Q: What is the target, and where does the binder sit on it?

A: It is immunity protein 10 of a Pseudomonas polymorphic toxin system. The binder, an antibody Fv, sits on a patch of helices and loops with a little strand. All structures and binding effects here are computed predictions, not experimental findings.

Q: Here are the starting sequences, numbered sequentially along each chain rather than by an antibody scheme.

Target: MDSVKILIIKNGKRQSAELLCDSENLSITFVMADGYRNSYFGDDFYKCLGHVREDHRDVTFLCKGAKINVHPSTMSSQMSLGVKAYELTLGKQAFRSDLVSIFDYEENNLTNEPEVQEEFFMRWVESDISDE

Starting design: VH: QVQLQQSGPRLVRPSQTLSLTCAISGDSINSEGRVWSWIRQSPSRGLEWLGRTYYDESWRNEYAVSVKSRITVNPDTSRNQFTLQLNSVTPEDTALYYCARANSSFNPFAFDYWGQGTLVTVSS VL: QSALTQPASVSGSPGQSITISCTGTSSDVGLIELLTWYQQHPDKAPKVLLYYVRVRASGVSSRFSGSKSGNTASLTISGLQAEDQADYHCSSYDRSDGNVFGGGTKLTVL

Predicted structure:
């Protein structure tokens, strides 16, 4: 069980929140300062974080895992349980230099809709990927 | 053009080690994102993925549960090839063995280039 | 016991469309989202057709298309041609077993 702190915006206020990551049960427990606590299950932590965000659409999650163009590779999902993911650019191959933690701070291009992230990912997969 | 060329013995006795080599041309074994796998095919079990190797800051391996205790896949960057070793073989290991490449860690199960296949018989 | 179930055979006439199904067992809905299709002619290695359910591999005809519904993926071949006669395999990923393959479907072009 690993604890990670992220920043969120709720009711216009920036505050710290805690994510308790359980690799044995593949869950994230979302904890807020007011005592809110709930657990979310998924195939990896990227997916768990997606379920947290779906359930709290009124909250802005200031992390890379909420960014529209951030997605783990299948290999990253297996090895880091999706904690490491790639910032994707349409038409470009993803490299190690594009690798980020889903918990890293981010304030741009965020969504609480995991389907928007999956839709972007499929667009990236379907784009004509060039080596550069 | 990418080409995978297999070599190795076609007859192996029970309890011995099956060893196959896959030589790569038109690509580099340590190219970023590439995943190199061994797959076998038999009438009774169909297609069966055995294991893979790939470079991500270091060489990494992943093996199918069914063979995990007996398998080793080794990259050889100096010869641009990778090998399969399957220990303690039985007649149930008789199959057509393939090596294959997956172009991306995003899709390590989509094999875009395959070796020619090596039919290995495990028999006395 | 494959985690992916395919019909043993399907048939169709030239010019028609046919569909081959691949169904994941019960609790692995995510398995279908990673679904890959291969074509295999006799005495040849498999050739990838589609991955991520619907994305055509380079050089694959638009006559091959893929879709999913629930835990079932489907490969559709339109404008059936004699050279489409082959074995078709679905494949995906299972967290506990690694890469998994369906049992294969033999397509006969009448």
């Amino acid at each position: 069980m690993d604890s990670v702190k992220i920043l969120i915006i709720k009711n216009g206020k920036r505050q710290s929140a805690e994510l308790l990551c359980d690799s044995e049960n593949l869950s994230i427990t979302f904890v807020m300062a007011d005592g809110y606590r709930n657990s979310y299950f998924g195939d990896d932590f990227y997916k768990c974080l997606g379920h947290v965000r779906e359930d709290h659409r009124d909250v802005t999650f200031l992390c890379k895992g909420a960014k529209i163009n951030v997605h783990p590779s299948t290999m990253s999902s297996q090895m880091s349980l999706g904690v490491k993911a790639y910032e994707l650019t349409l038409g470009k191959q993803a490299f190690r230099s594009d690798l980020v933690s889903i918990f890293d701070y981010e304030e741009n291009n965020l969504t609480n809709e995991p389907e928007v992230q999956e839709e972007f990912f499929m667009r990236w997969v379907e784009s004509d990927i060039s080596d550069e | 053009q990418v080409q995978l060329q297999q070599s190795g013995p076609r007859l192996v006795r029970p309890s011995q080690t099956l060893s196959l080599t896959c030589a790569i041309s038109g690509d580099s074994i340590n190219s970023e994102g590439r995943v190199w796998s061994w797959i076998r095919q038999s009438p009774s079990r169909g297609l069966e993925w055995l294991g893979r190797t790939y470079y991500d800051e270091s060489w990494r391996n992943e093996y199918a549960v069914s063979v995990k205790s007996r398998i080793t896949v080794n990259p050889d960057t100096s010869r641009n090839q990778f090998t399969l070793q399957l220990n303690s073989v039985t007649p149930e290991d008789t199959a057509l063995y393939y090596c294959a490449r997956a172009n991306s860690s995003f899709n390590p199960f989509a094999f875009d280039y395959w070796g020619q296949g090596t039919l290995v018989t495990v028999s006395s | 016991q494959s985690a992916l179930t395919q019909p043993a055979s399907v048939s169709g006439s030239p010019g028609q469309s046919i569909t081959i199904s691949c169904t994941g067992t019960s609790s692995d809905v995510g398995l279908i989202e990673l679904l890959t299709w291969y074509q295999q002619h006799p005495d040849k290695a498999p050739k990838v057709l589609l991955y991520y359910v619907r994305v055509r591999a380079s050089g694959v005809s638009s006559r091959f298309s893929g879709s999913k519904s629930g835990n079932t993926a489907s490969l559709t071949i339109s404008g059936l041609q004699a050279e489409d006669q082959a074995d078709y395999h679905c494949s995906s990923y299972d967290r506990s077993d690694g890469n998994v393959f369906g049992g294969g479907t033999k397509l006969t072009v009448l």

Taking this as the reference, would VH F106D with VL G30R mature affinity?

A: No, predicted affinity erodes. VH F106, in CDR-H3, nestles among target P72, S73, Y86, L88, A94, F121 and W124. Aspartate only grazes this largely nonpolar pocket, which probably disfavors a charge. VL R30, in CDR-L1, also lands near the like-charged target K47.

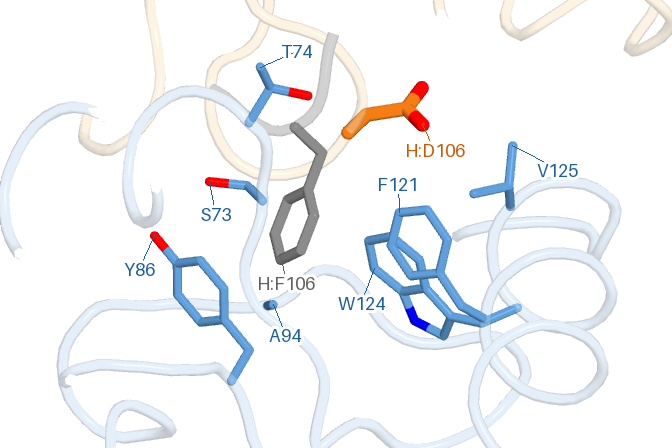
VH F106D with target Y86, F121 and W124, showing the old side chain in gray, the new in orange and target residues in blue. Dashes in these pictures mark polar contacts in a single prediction; the description keeps to bonds found in a majority of the models.

Q: How would you rate VH N103K with VL G30R?

A: Most likely beneficial, by prediction, so this becomes the reference. In CDR-H3, VH N103 has no lasting contact, whereas lysine forms a salt bridge with target D131. VL R30 now rests against target D43, which glycine only brushes, and hydrogen-bonds to target S77. Either edit could be responsible.

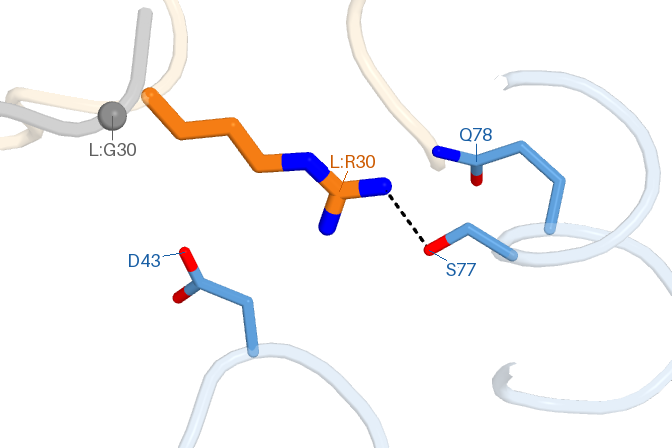
VL G30R with target D43, S77 and Q78.

Q: Is VH V35I with VH S105K an improvement or a regression?

A: Neither; it is predicted to perform on par, and the reference stays. Isoleucine in CDR-H1 reaches target M75 better than valine. Lysine in CDR-H3 keeps serine's packing and backbone bond with target M75 and adds a backbone bond to target T74, without evident benefit.

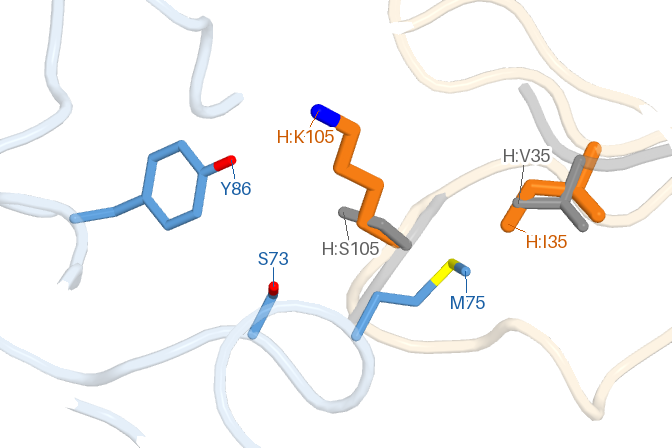
VH S105K and VH V35I with target S73, M75 and Y86.

Q: With VH D56Q and VH F106V, does the design hold on as well?

A: No, it is predicted to hold on far less well. No reliable binding arrangement emerges, so the new contacts are unknown. Glutamine cannot keep the CDR-H2 salt bridge to target R96, and valine is probably too small for phenylalanine's pocket.

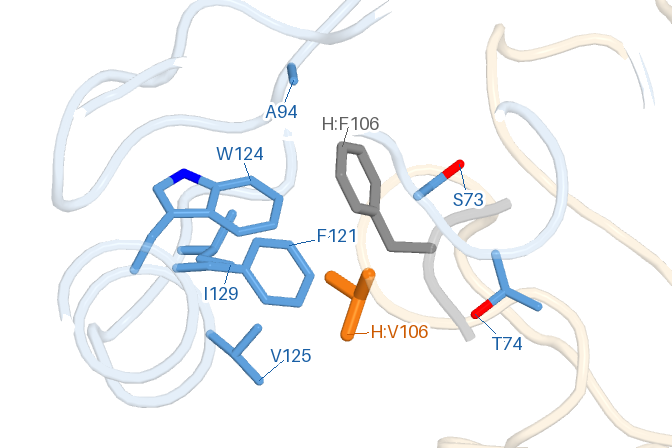
VH F106V with target A94, F121 and W124.

Q: Would VH V35R with VH S105N count as affinity-maturing?

A: No, modelled affinity falls. Arginine, like valine, only skims target M75. Asparagine hydrogen-bonds to target Y86 but gives up serine's contacts with target M75, and VH Y54 loses that methionine too. Looser packing around it may explain the decline.

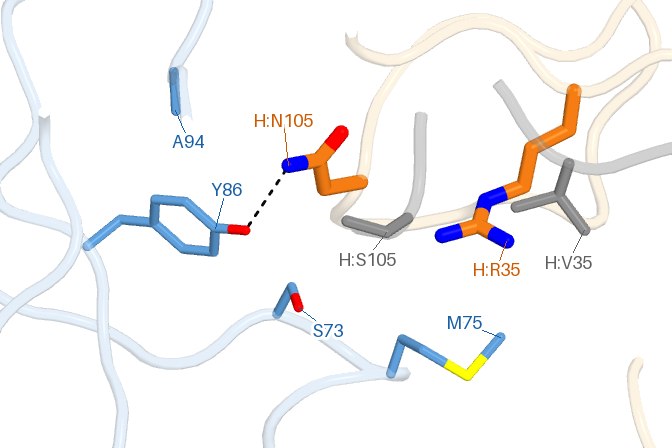
VH S105N and VH V35R with target M75 and Y86.

Q: How do VH K103P and VH S105T rate together?

A: Neutral, most likely, in the predictions. Proline drops the salt bridge to target D131, while threonine keeps serine's contacts and adds a backbone bond to target T74. Either the bridge matters little or the edits offset each other. Neither is kept.

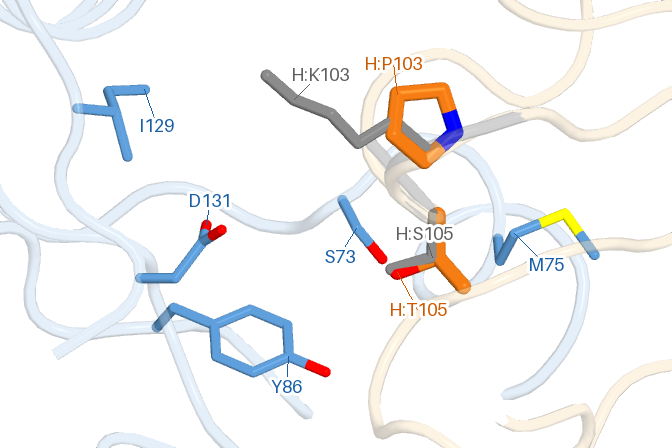
VH S105T and VH K103P with target M75 and D131.

Q: Does VH K103L with VL R54S improve on the reference or regress?

A: It is a predicted regression. Both salt bridges go: VH K103 to target D131, and VL R54, in CDR-L2, to target E126. Neither replacement finds a steady partner, and VH S105 loses target M75. Since the previous design tolerates losing the lysine, the arginine is the likelier loss to matter.

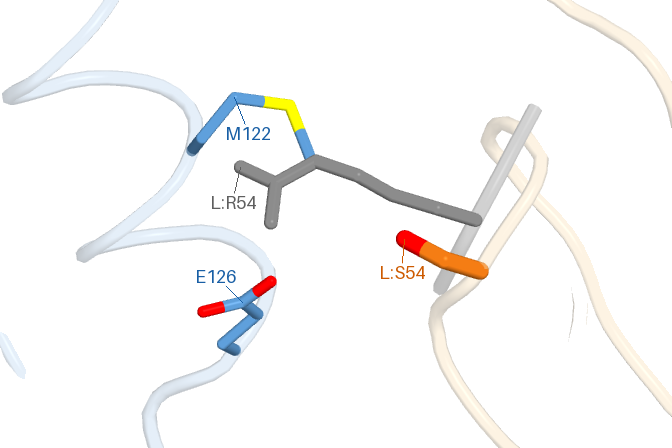
VL R54S with target M122 and E126.

Q: Does a design with VH K103P and VH F106Y keep its grip?

A: No, its computed grip is weaker. Proline again forfeits the bridge to target D131. Tyrosine stays in the pocket and hydrogen-bonds to the backbone of target H71, but loses target A94, while VL Y51 leaves target V125. The added hydroxyl may disturb a close fit.

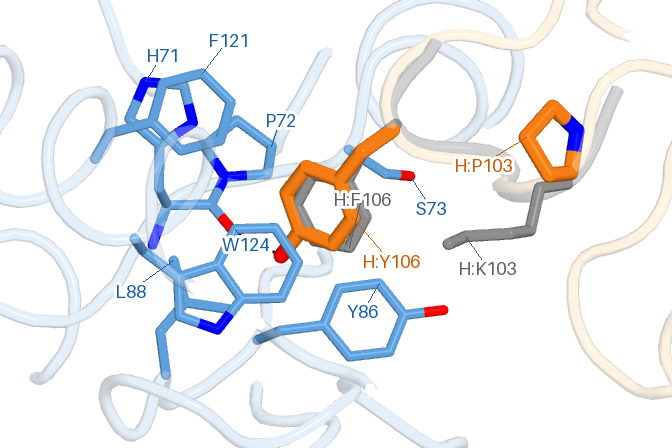
VH F106Y and VH K103P with target H71, Y86, F121 and W124.

Q: Would VH E32K with VH S105T mature affinity?

A: No, affinity is expected to erode. In CDR-H1, lysine keeps glutamate's packing against target F95 but loses its hydrogen bond to the backbone of target R96. Threonine here touches target M75 without the backbone bond. A positive charge beside target R96 is plausibly unwelcome.

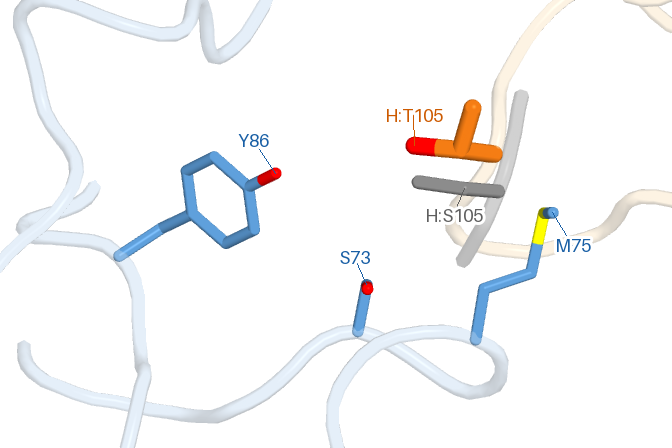
VH S105T with target S73, M75 and Y86.

Q: What is your rating of VH E32D with VH S105P?

A: Most likely beneficial to predicted binding, and this is the new reference. The shorter aspartate keeps glutamate's contacts and adds packing and a salt bridge with target R96. Proline retains target M75 and adds packing against target S73 and a backbone bond to target T74, perhaps by steadying the loop. Nearby, VH Y55 meets target R96, and VH D56 switches its bridge to target K84. The two edits' shares cannot be separated.

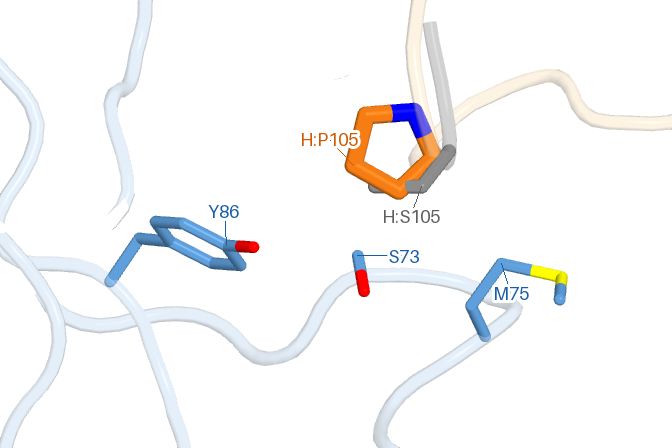
VH S105P with target S73, M75 and Y86.

Q: Is VH E57R with VL L34F a step forward or back?

A: A large step back, as modelled. The CDR-H2 glutamate lies at the edge of target K84; arginine finds no stable contact, and neighboring VH D56 loses its bridge to that lysine, suggesting an electrostatic cost. In CDR-L1, phenylalanine only grazes target T74, as leucine does. The contacts do not fully explain so large a drop.

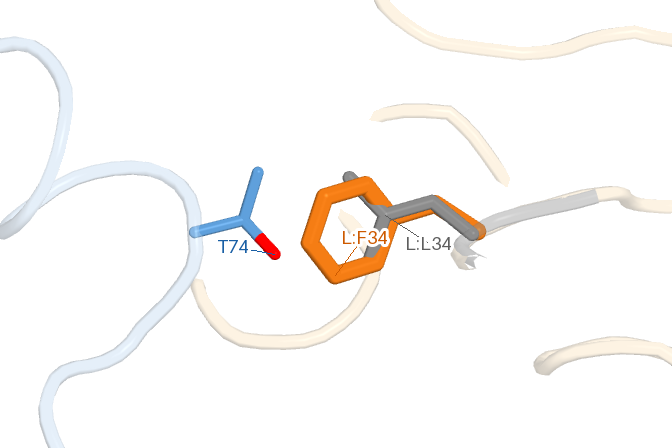
VL L34F with target T74.

Q: With VH V35F and VH F106Y, is the target held as well as before?

A: No, the predicted hold is much weaker. Phenylalanine gains packing against target M75, but VH R52 and VH P105 lose theirs, suggesting crowding. Tyrosine again trades target A94 for a bond to target H71.

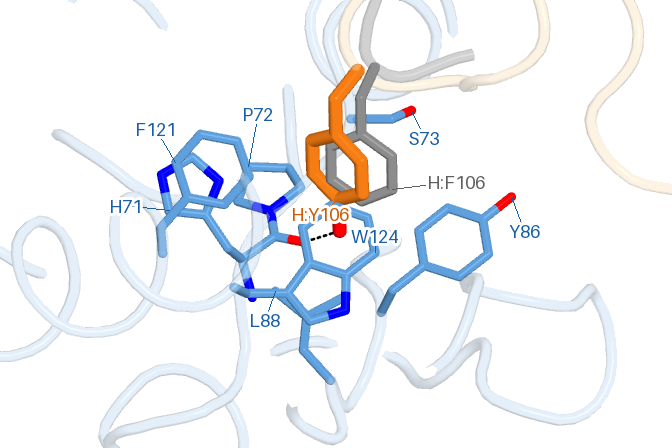
VH F106Y with target H71, Y86, F121 and W124.

Q: Would VH P105L with VL V55E be affinity-maturing?

A: No, computed affinity declines. Leucine keeps proline's backbone bonds but loses target S73. In CDR-L2, valine lies against target V125 and E126; glutamate loses the former and puts a negative charge beside the latter, probably causing repulsion.

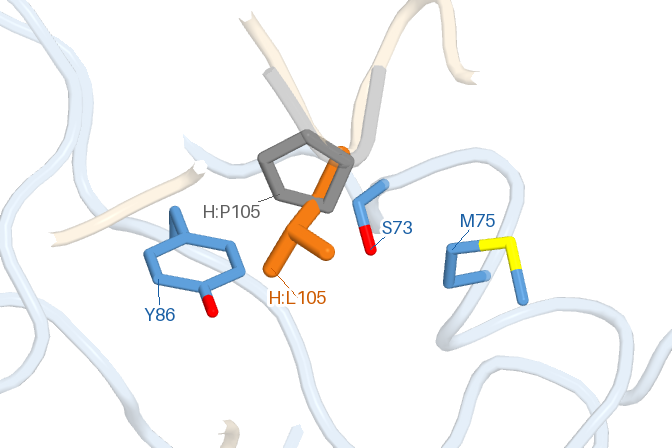
VH P105L with target S73, M75 and Y86.

Q: How would you rate VH F109R with VL Y51F?

A: Most likely very harmful to predicted binding. Arginine in CDR-H3 loses phenylalanine's packing against target T74 and hardly reaches target M75. The framework residue VL F51 keeps target V125 and adds target I129, but the binder shifts, and VH Y55 leaves target R96. Replacing a packed ring with a charge seems the likelier cause.

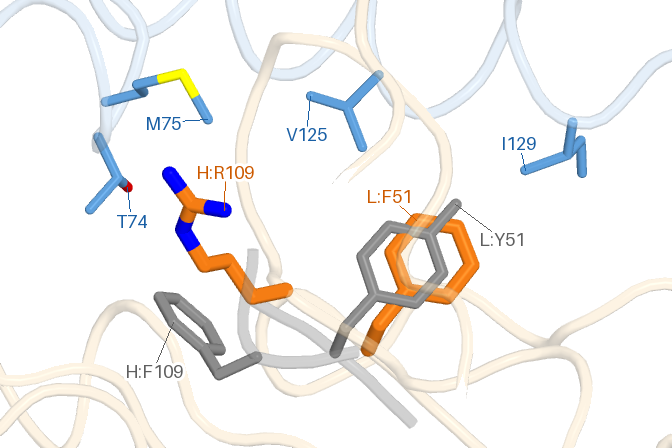
VL Y51F and VH F109R with target T74, M75, V125 and I129.

Q: Is VH V35L with VH Y54F an improvement or a regression?

A: A predicted improvement, and it becomes the reference. Leucine settles against target M75, which valine scarcely reaches. In CDR-H2, phenylalanine keeps tyrosine's contact with target M75 and adds target M79. Nonpolar cover for these methionines may outweigh the loss of VH R52's packing and VH R34's bridge to target D131.

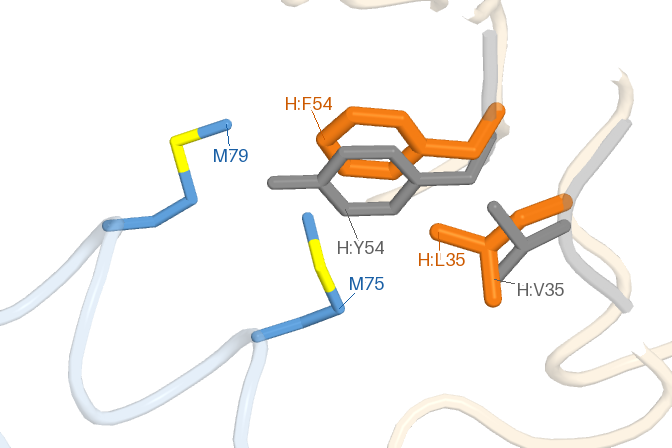
VH Y54F and VH V35L with target M75 and M79.

Q: Does the design with VH F106I and VL S58Y hold on as well?

A: No, it is expected to hold on far less well. Isoleucine loses target P72, A94 and the backbone bond to target T74, and VH P105 loses contacts too. VL position 58, in CDR-L2, makes no lasting contact either way, so the missing pocket ring is the probable cause.

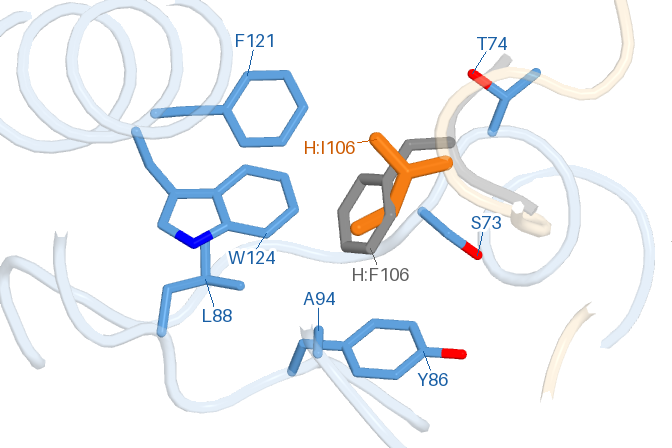
VH F106I with target S73, Y86, F121 and W124.

Q: Which design is best overall?

A: The one carrying VH E32D, V35L, Y54F, N103K and S105P, plus VL G30R. It is predicted to bind far better than the start, with a confidently modelled interface.

Final design: VH: QVQLQQSGPRLVRPSQTLSLTCAISGDSINSDGRLWSWIRQSPSRGLEWLGRTFYDESWRNEYAVSVKSRITVNPDTSRNQFTLQLNSVTPEDTALYYCARAKSPFNPFAFDYWGQGTLVTVSS VL: QSALTQPASVSGSPGQSITISCTGTSSDVRLIELLTWYQQHPDKAPKVLLYYVRVRASGVSSRFSGSKSGNTASLTISGLQAEDQADYHCSSYDRSDGNVFGGGTKLTVL

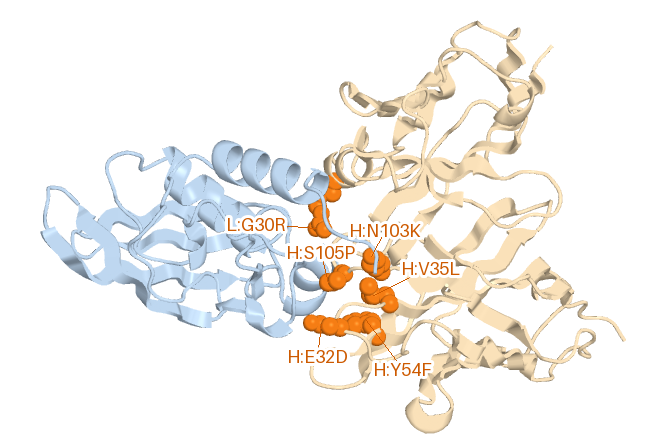
The final complex, with the target pale blue, the binder pale orange and side chains that differ from the start as orange spheres.

Q: What does this target want from a binder?

A: The predictions favor phenylalanine at VH 106, in the pocket lined by target Y86, F121 and W124; every design replacing it fares worse, even with tyrosine. They favor proline at VH 105 against target S73 to M75, and nonpolar leucine at VH 35 and phenylalanine at VH 54 over the target's M75 and M79 patch.

Around this core they favor complementary charges: VH D32 by target R96, VH E57 by target K84, VL R54 by target E126, VL R30 by target D43 and, less certainly, VH K103 by target D131. They disfavor positive charge at VH 32, 57 or 109, negative charge at VL 55, and arginine or phenylalanine at VH 35. Because the edits come in pairs, each preference for a single position remains an inference.